Substitutions in a minibinder against a DUF3168 domain-containing protein

The target is a DUF3168 domain-containing protein, modelled with this sequence: MKEINQAIYDEVFKIPLALGYSTYNYLPDTASYPFVYLGEQFGVPIQVKSPGSLVGSSIVTLHIYGAKEKRRQVTDMLSAITLKAKRIARADVYSVAFASDKPQIIQDNSTSTMLWHGILELEFNYLN

The starting design is a helical minibinder of 64 residues: DELVREIEEELKEIDRKAKSLGKEAKERFFNREQKKMPKRFKKKYPGVSSRRAFRIAIEFRMSK

Predicted starting complex, target first:
Amino acid sequence: MKEINQAIYDEVFKIPLALGYSTYNYLPDTASYPFVYLGEQFGVPIQVKSPGSLVGSSIVTLHIYGAKEKRRQVTDMLSAITLKAKRIARADVYSVAFASDKPQIIQDNSTSTMLWHGILELEFNYLN
Amino acid sequence: DELVREIEEELKEIDRKAKSLGKEAKERFFNREQKKMPKRFKKKYPGVSSRRAFRIAIEFRMSK
Repeated sequence: MKEINQAIYDEVFKIPLALGYSTYNYLPDTASYPFVYLGEQFGVPIQVKSPGSLVGSSIVTLHIYGAKEKRRQVTDMLSAITLKAKRIARADVYSVAFASDKPQIIQDNSTSTMLWHGILELEFNYLN
Repeated sequence: DELVREIEEELKEIDRKAKSLGKEAKERFFNREQKKMPKRFKKKYPGVSSRRAFRIAIEFRMSK
């Protein structure tokens, strides 16, 4: 049995892989655009009166990096990942439901080349 | 600048240490070593965001 945040992380990691995207939680030495990077996660447990109940939420942040010519590709990836995330109903043994998304796209000019940086915060409610 | 050079040198060292590893061992090594980088660079360069540091790393990888 996985810890609930780990279980949710694993289900989210599978989504871009299932869509055929290069997906990492580290930066490989052979990466190319476009790719998805699973970034930050934090959980917000809720105190409940029932002993043994596990209730709360978990937020997973994904980052999408695309070449300067490919803004539409990044926005399409944001949308496709969100649509699949909305269908998550279980993670390991836990019941999970999509709560919200917060997509952003940033034109990143902070180095010598420009890229498109998509940021997707996905929130899930859980109950065990 | 100095941040760019230090990030690039750390990535080169990580790559050098990983050169002889098999695929799965290399992936575990990259994951472990790269998770340490944001904390280390934040301590030395407190005004530098994790986003900027990672962006420099991306450019290094894509330029190879």

The site combines target strands, bearing Phe35, Tyr37, Tyr65, Asp108 and Leu115, with two loop regions, one from Asn25 to Tyr33 and the other around Thr111. The binder's second helix lies along the first region, while its third helix reaches across the strands to both. All structures and binding effects here are computed, not measured, and may be mistaken.

We begin in the binder's second helix, where Gln34 rests against target Leu27 and hydrogen-bonds to its backbone. Does Q34I make a better binder? No, it is predicted to be worse than the start, which remains our reference, the best design so far. The candidate has no reliable pose, but isoleucine's side chain cannot hydrogen-bond, a plausible cost.

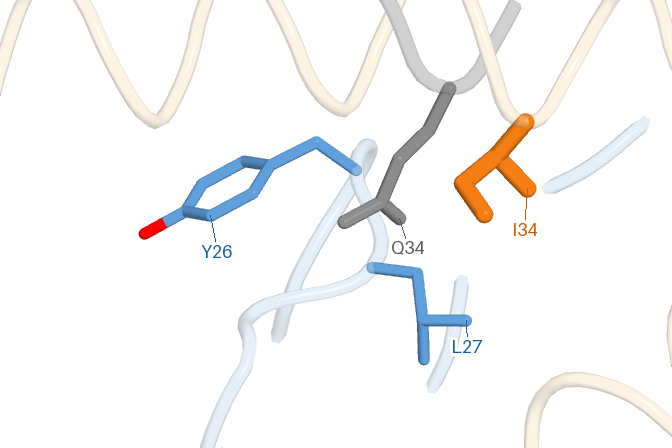
Binder substitution Q34I, with the old side chain in gray, the new one in orange, and target Tyr26 and Leu27 in blue. These views use one predicted model apiece and draw its polar contacts as dashes; the text goes by what most predictions agree on, which may be fewer bonds.

In the third helix, Ile58 nestles among target Leu27, Tyr33, Phe35 and Tyr65. Would you estimate that I58M improves, impairs or maintains binding? It is predicted to impair it severely, and the binder cannot be placed with confidence. Both residues are hydrophobic, so this patch may prefer isoleucine's compact, branched shape.

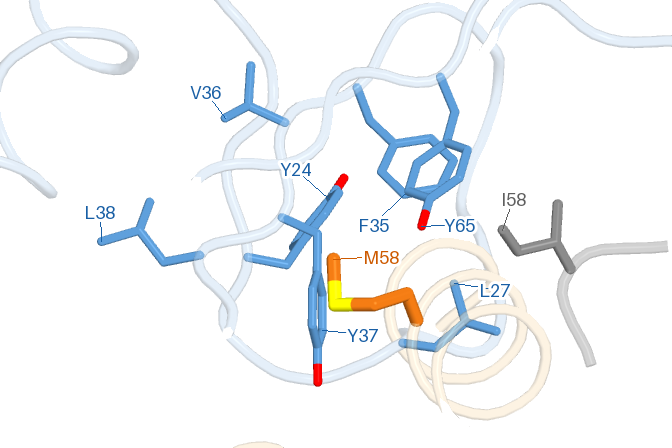
I58M laid onto the earlier design's pose, near target Leu27, Phe35, Tyr37 and Tyr65.

Binder Phe30 lies against target Tyr26, Pro28 and Asp29, a helical turn from Gln34 and its bond to target Leu27. Can we order F30N with Q34Y without worrying about losing binding? No, predicted binding drops sharply. With no dependable pose, we can suspect the loss of glutamine but cannot divide the blame.

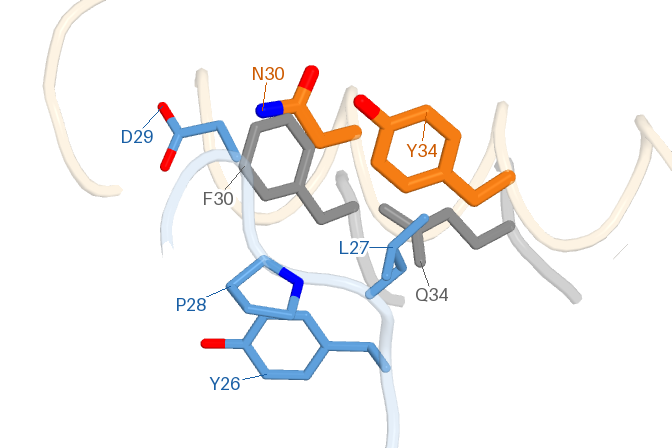
F30N and Q34Y beside target Tyr26, Leu27, Pro28 and Asp29.

Glu27, in the binder's second helix, leans on target Tyr26. Does E27F make a better binder? No, the prediction is far worse. Two aromatic rings can stack in principle, but no trustworthy arrangement emerges, and the contacts leave the result unexplained.

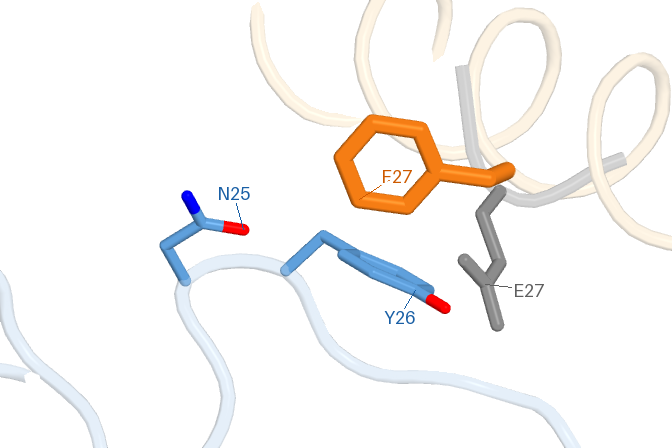
E27F beside target Asn25 and Tyr26.

Next to Ile58 and its hydrophobic contacts, binder Glu59 hydrogen-bonds to target Thr111, Ser112 and Thr113. Will I58M with E59H improve, impair or maintain binding? The computed effect is a large impairment, with the pose uncertain. Since I58M fares very poorly alone, we learn little about histidine.

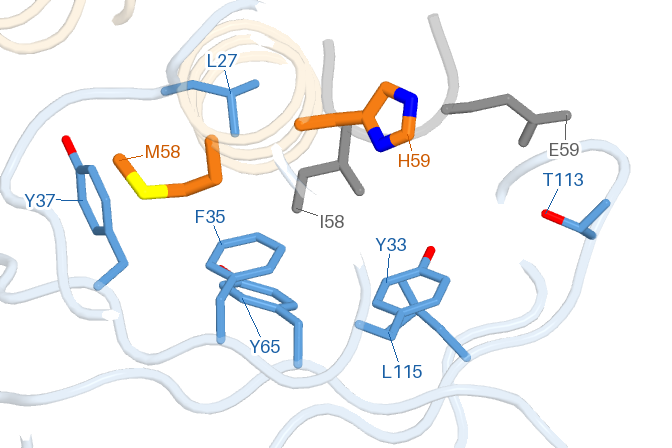
E59H and I58M laid onto the earlier design's pose, near target Tyr33, Phe35, Tyr65 and Thr113.

Return to binder Gln34, bonded to the backbone of target Leu27. Can we safely order Q34M? No, binding is expected to drop, and the placement is unreliable. Methionine is close to glutamine in size, so this result and Q34I both suggest that the amide matters.

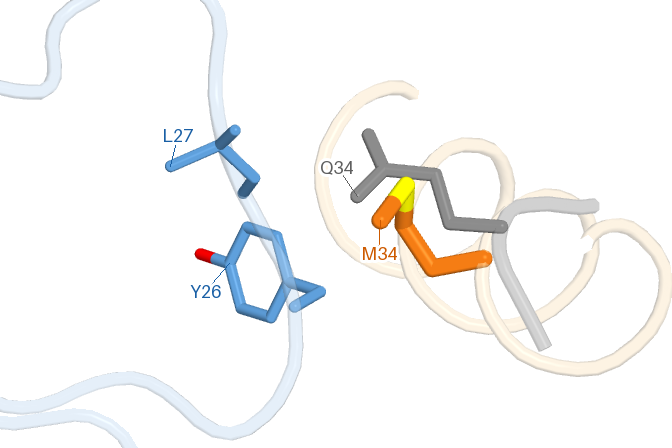
Q34M beside target Tyr26 and Leu27.

Binder Phe30 covers target Tyr26, Pro28 and Asp29, while the binder's terminal Lys64 has no lasting partner. Does F30S with K64Q make a better binder? Yes, in the prediction it does, and both substitutions enter the reference.

Ser30 keeps contact with target Tyr26, and Gln64 grazes target Asp29. Binder Gln34 now meets target Tyr26, and binder Lys35 hydrogen-bonds to target Tyr37 and the Asn25 backbone. Meanwhile, binder Lys26 loses its salt bridge to target Asp29, and Ile58 its contact with target Leu27. A smaller residue may let the second helix settle differently, though neither substitution is tested alone.

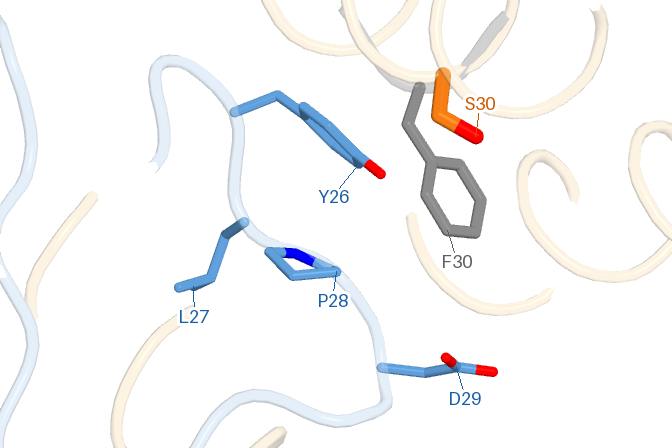
F30S beside target Tyr26, Leu27, Pro28 and Asp29.

In the third helix, Arg55 forms a salt bridge with target Asp108, lies against Leu115 and hydrogen-bonds to Thr111 and Thr113. Binder Glu59 bonds to target Thr111 and Ser112. What is your estimate for R55V with E59T? Predicted binding is greatly impaired, with no convincing pose. Valine lacks arginine's reach and charge, a likely cost, although threonine may contribute.

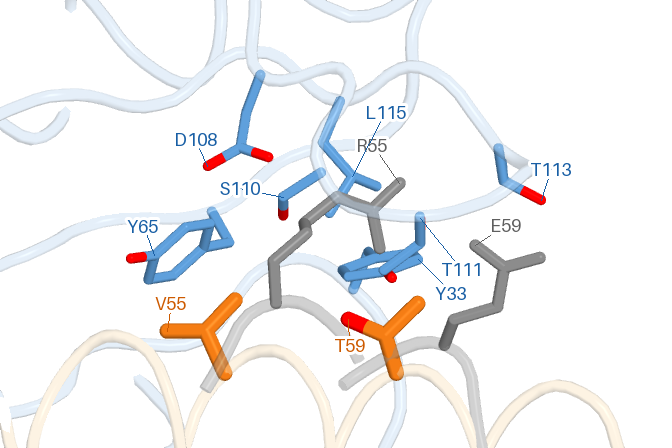
R55V and E59T near target Asp108, Thr111, Thr113 and Leu115.

Now take binder Glu59 alone, with its bonds to target Thr111 and Ser112. Can we order E59D without fear of losing binding? Yes, predicted binding improves, and Asp59 joins the reference. It both touches and hydrogen-bonds to target Thr111. Binder Arg55 trades its bond to the side chain of target Thr113 for one to the Asp108 backbone, and Ile58 regains target Leu27. The shorter acid may let the helix sit more snugly.

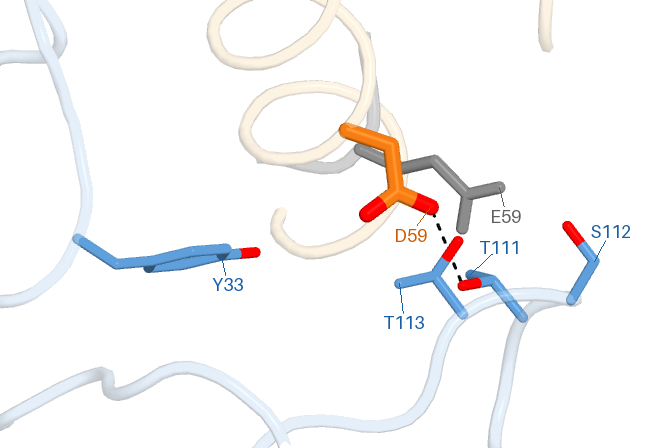
E59D near target Tyr33, Thr111, Ser112 and Thr113.

Binder Ser30 sits against target Tyr26. Does S30Y make a better binder? No, it is modelled as a worse one. The new tyrosine reaches target Asp29 as well as Tyr26, but binder Arg61 loses a hydrogen bond to the backbone of target Leu27. A ring here may crowd the loop and disturb neighbouring contacts.

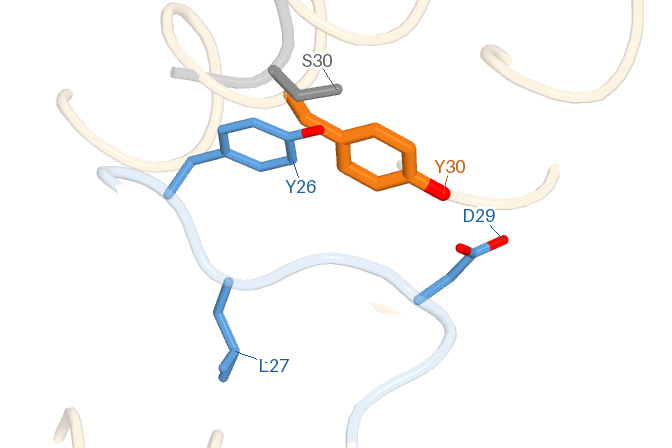
S30Y beside target Tyr26, Leu27 and Asp29.

Binder Lys35 bonds to target Asn25 and Tyr37, while Arg52, in the third helix, only brushes target Ser110 and Thr111. Would K35R with R52W improve, impair or maintain binding? The prediction is a severe impairment, and the pose is unresolved. Arginine may fit poorly where lysine sits, or tryptophan may be too bulky; this pair cannot tell us which.

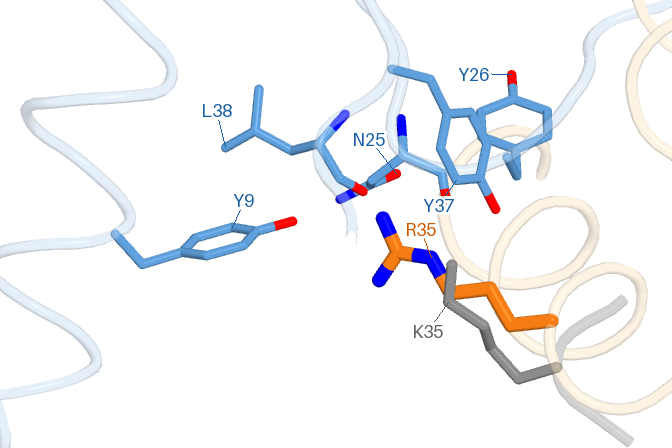
K35R laid onto the earlier design's pose, near target Asn25, Tyr26, Tyr37 and Leu38.

Binder Arg55 engages target Asp108, Thr111, Thr113 and Leu115. Is R55W safe to order? No, computed binding falls steeply, and no pose is dependable. This time the position is isolated, and the likely lesson is that a large ring cannot replace arginine's charge and spread of hydrogen bonds.

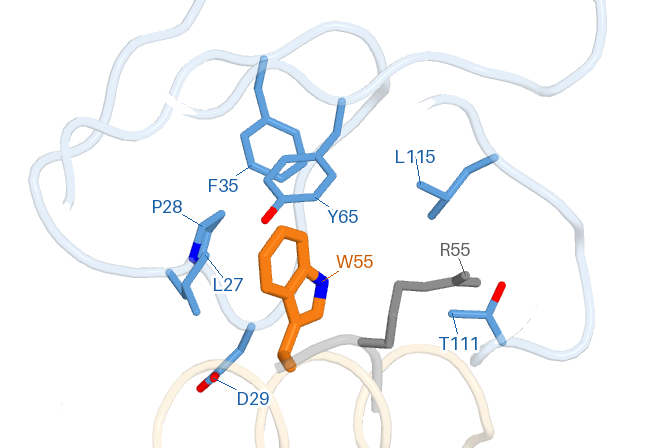
R55W with target residues including Phe35, Tyr65, Thr111 and Leu115.

At the binder's tip, Gln64 makes glancing contact with target Asp29. Does Q64N make a better binder? No, it is predicted to be worse. The shorter amide has no consistent target contact, though losing so faint a touch hardly explains the result.

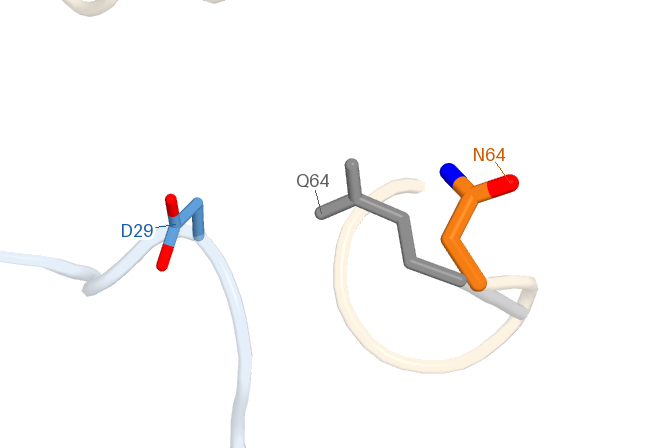
Q64N with target Asp29.

Ala57, in the binder's third helix, only just reaches target Leu27. Do you expect A57M to improve, impair or maintain binding? It is predicted to improve it greatly, and this candidate becomes the reference. Met57 rests against target Leu27, probably filling space that alanine leaves empty. Binder Lys35 also gains close contact with target Tyr37 and a bond to the Leu38 backbone, while binder Asn31 loses its hydrogen bond to target Asn25.

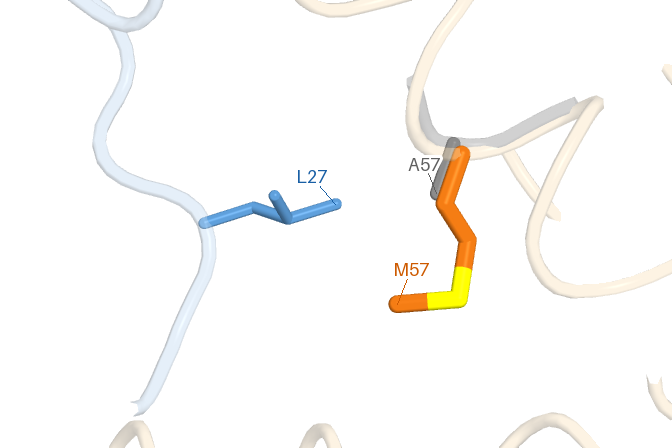
A57M beside target Leu27.

Binder Arg51 and Arg55 both now form salt bridges with target Asp108. Can we order R51P with R55M without worry? No, binding is expected to drop heavily, and the binder finds no reliable position. Both positive charges are gone, and proline can disturb a helix, so either substitution could be responsible.

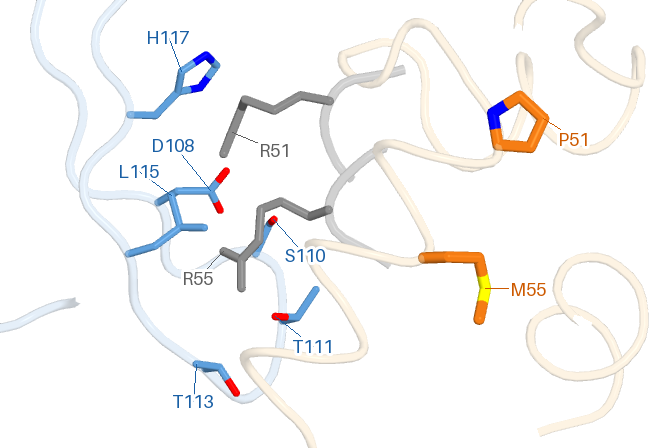
R55M and R51P laid onto the earlier design's pose, near target Asp108, Thr111, Leu115 and His117.

Lys26, in the binder's second helix, now just skims target Tyr26. Does K26H make a better binder? No, the prediction is about the same, and the reference keeps lysine. Histidine touches that tyrosine just as lightly, suggesting a peripheral position.

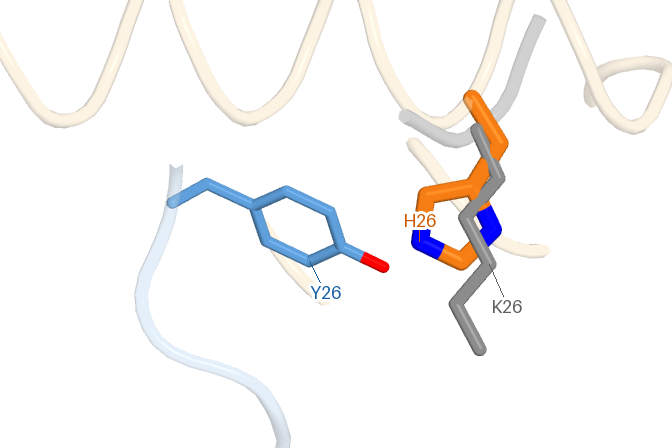
K26H beside target Tyr26.

Binder Asn31 contacts target Asn25, and Met62, late in the third helix, lies across target Ala31, Ser32, Tyr33 and Phe35. How would you estimate the effect of N31Q with M62L? Binding is predicted to be impaired. Leu62 keeps the same partners and Gln31 adds target Tyr26, but binder Lys35 loses its hold on target Asn25 and Tyr37. The longer glutamine may displace that lysine, though we cannot exclude an effect of leucine.

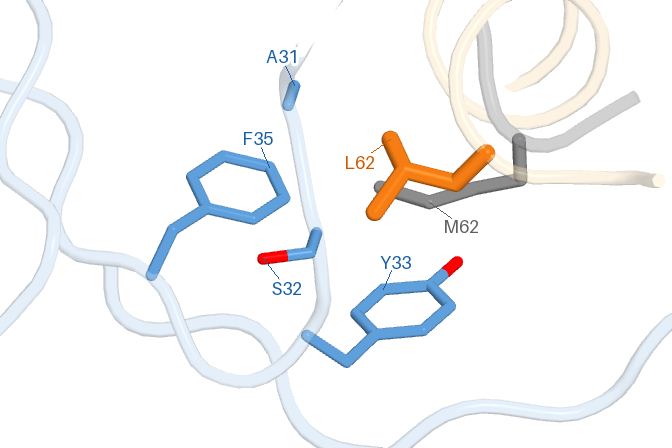
M62L beside target Ala31, Ser32, Tyr33 and Phe35.

Binder Gln34 and Arg61 approach one target loop from different helices. Both hydrogen-bond to its backbone at Leu27, and Arg61 also does so at Pro28. Can we order Q34L with R61F and keep our binding? No, the predicted loss is large, with no credible pose. Neither new side chain can make those bonds, a likely cause, although their separate costs are unknown.

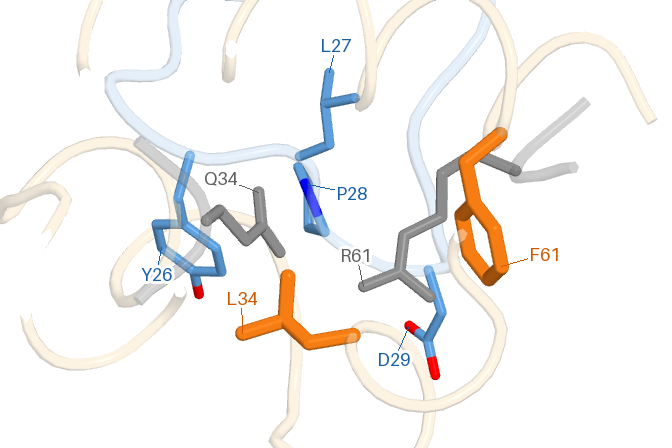
R61F and Q34L laid onto the earlier design's pose, near target Tyr26, Leu27, Pro28 and Asp29.

Binder Ser30 touches target Tyr26, while Arg55 pairs with target Asp108 and bonds to the adjoining loop. Does S30W with R55H make a better binder? No, it is computed to be far worse. Trp30 finds no stable partner. His55 hydrogen-bonds to target Asp108, Ser110, Thr111 and the Thr113 backbone, but lacks the salt bridge. Binder Glu27 and Arg51 gain contacts, yet Asn31 leaves target Asn25, and Lys35 loses its bonds to target Asn25 and Tyr37. The gains apparently cannot offset these losses, to which both substitutions may contribute.

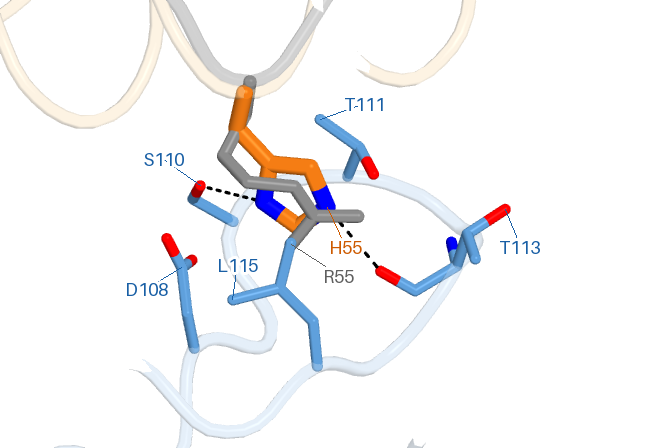
R55H among target Asp108, Ser110, Thr111, Thr113 and Leu115.

The best design overall carries F30S, A57M, E59D and K64Q, and is predicted to bind far better than the start, with a confidently modelled interface. Its sequence is: DELVREIEEELKEIDRKAKSLGKEAKERFSNREQKKMPKRFKKKYPGVSSRRAFRIMIDFRMSQ

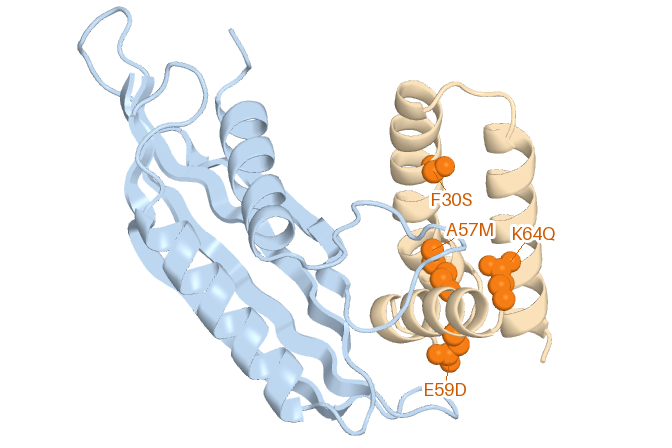
The whole final complex, with the target in pale blue, the binder in pale orange and the side chains that differ from the start as orange spheres.

So what does this target want from a binder? The predictions favor a hydrophobic face on the third helix, where Phe54, Met57, Ile58 and Met62 together cover target Leu27, Tyr33, Phe35, Tyr37 and Tyr65. Shape appears to matter at each position: methionine is strongly favored over alanine at 57, yet strongly disfavored in place of isoleucine at 58.

Around that face, they favor polar side chains of suitable reach. On one side, binder Arg55 and Arg51 pair with target Asp108, and aspartate is preferred to glutamate at 59, beside target Thr111. On the other, binder Gln34, Lys35 and Arg61 hydrogen-bond to target backbone, with a small serine at 30. Single substitutions support keeping Gln34, Arg55 and the terminal Gln64, whereas the case for Lys35, Arg51 and Arg61 rests on contacts and paired changes.

The predictions argue against aromatic residues at binder positions 27 and 30, hydrophobic replacements at 34 and giving up the arginine at 55. Added bulk is favored where it seems to fill a gap beside target Leu27 while leaving most of the surrounding hydrogen bonds intact.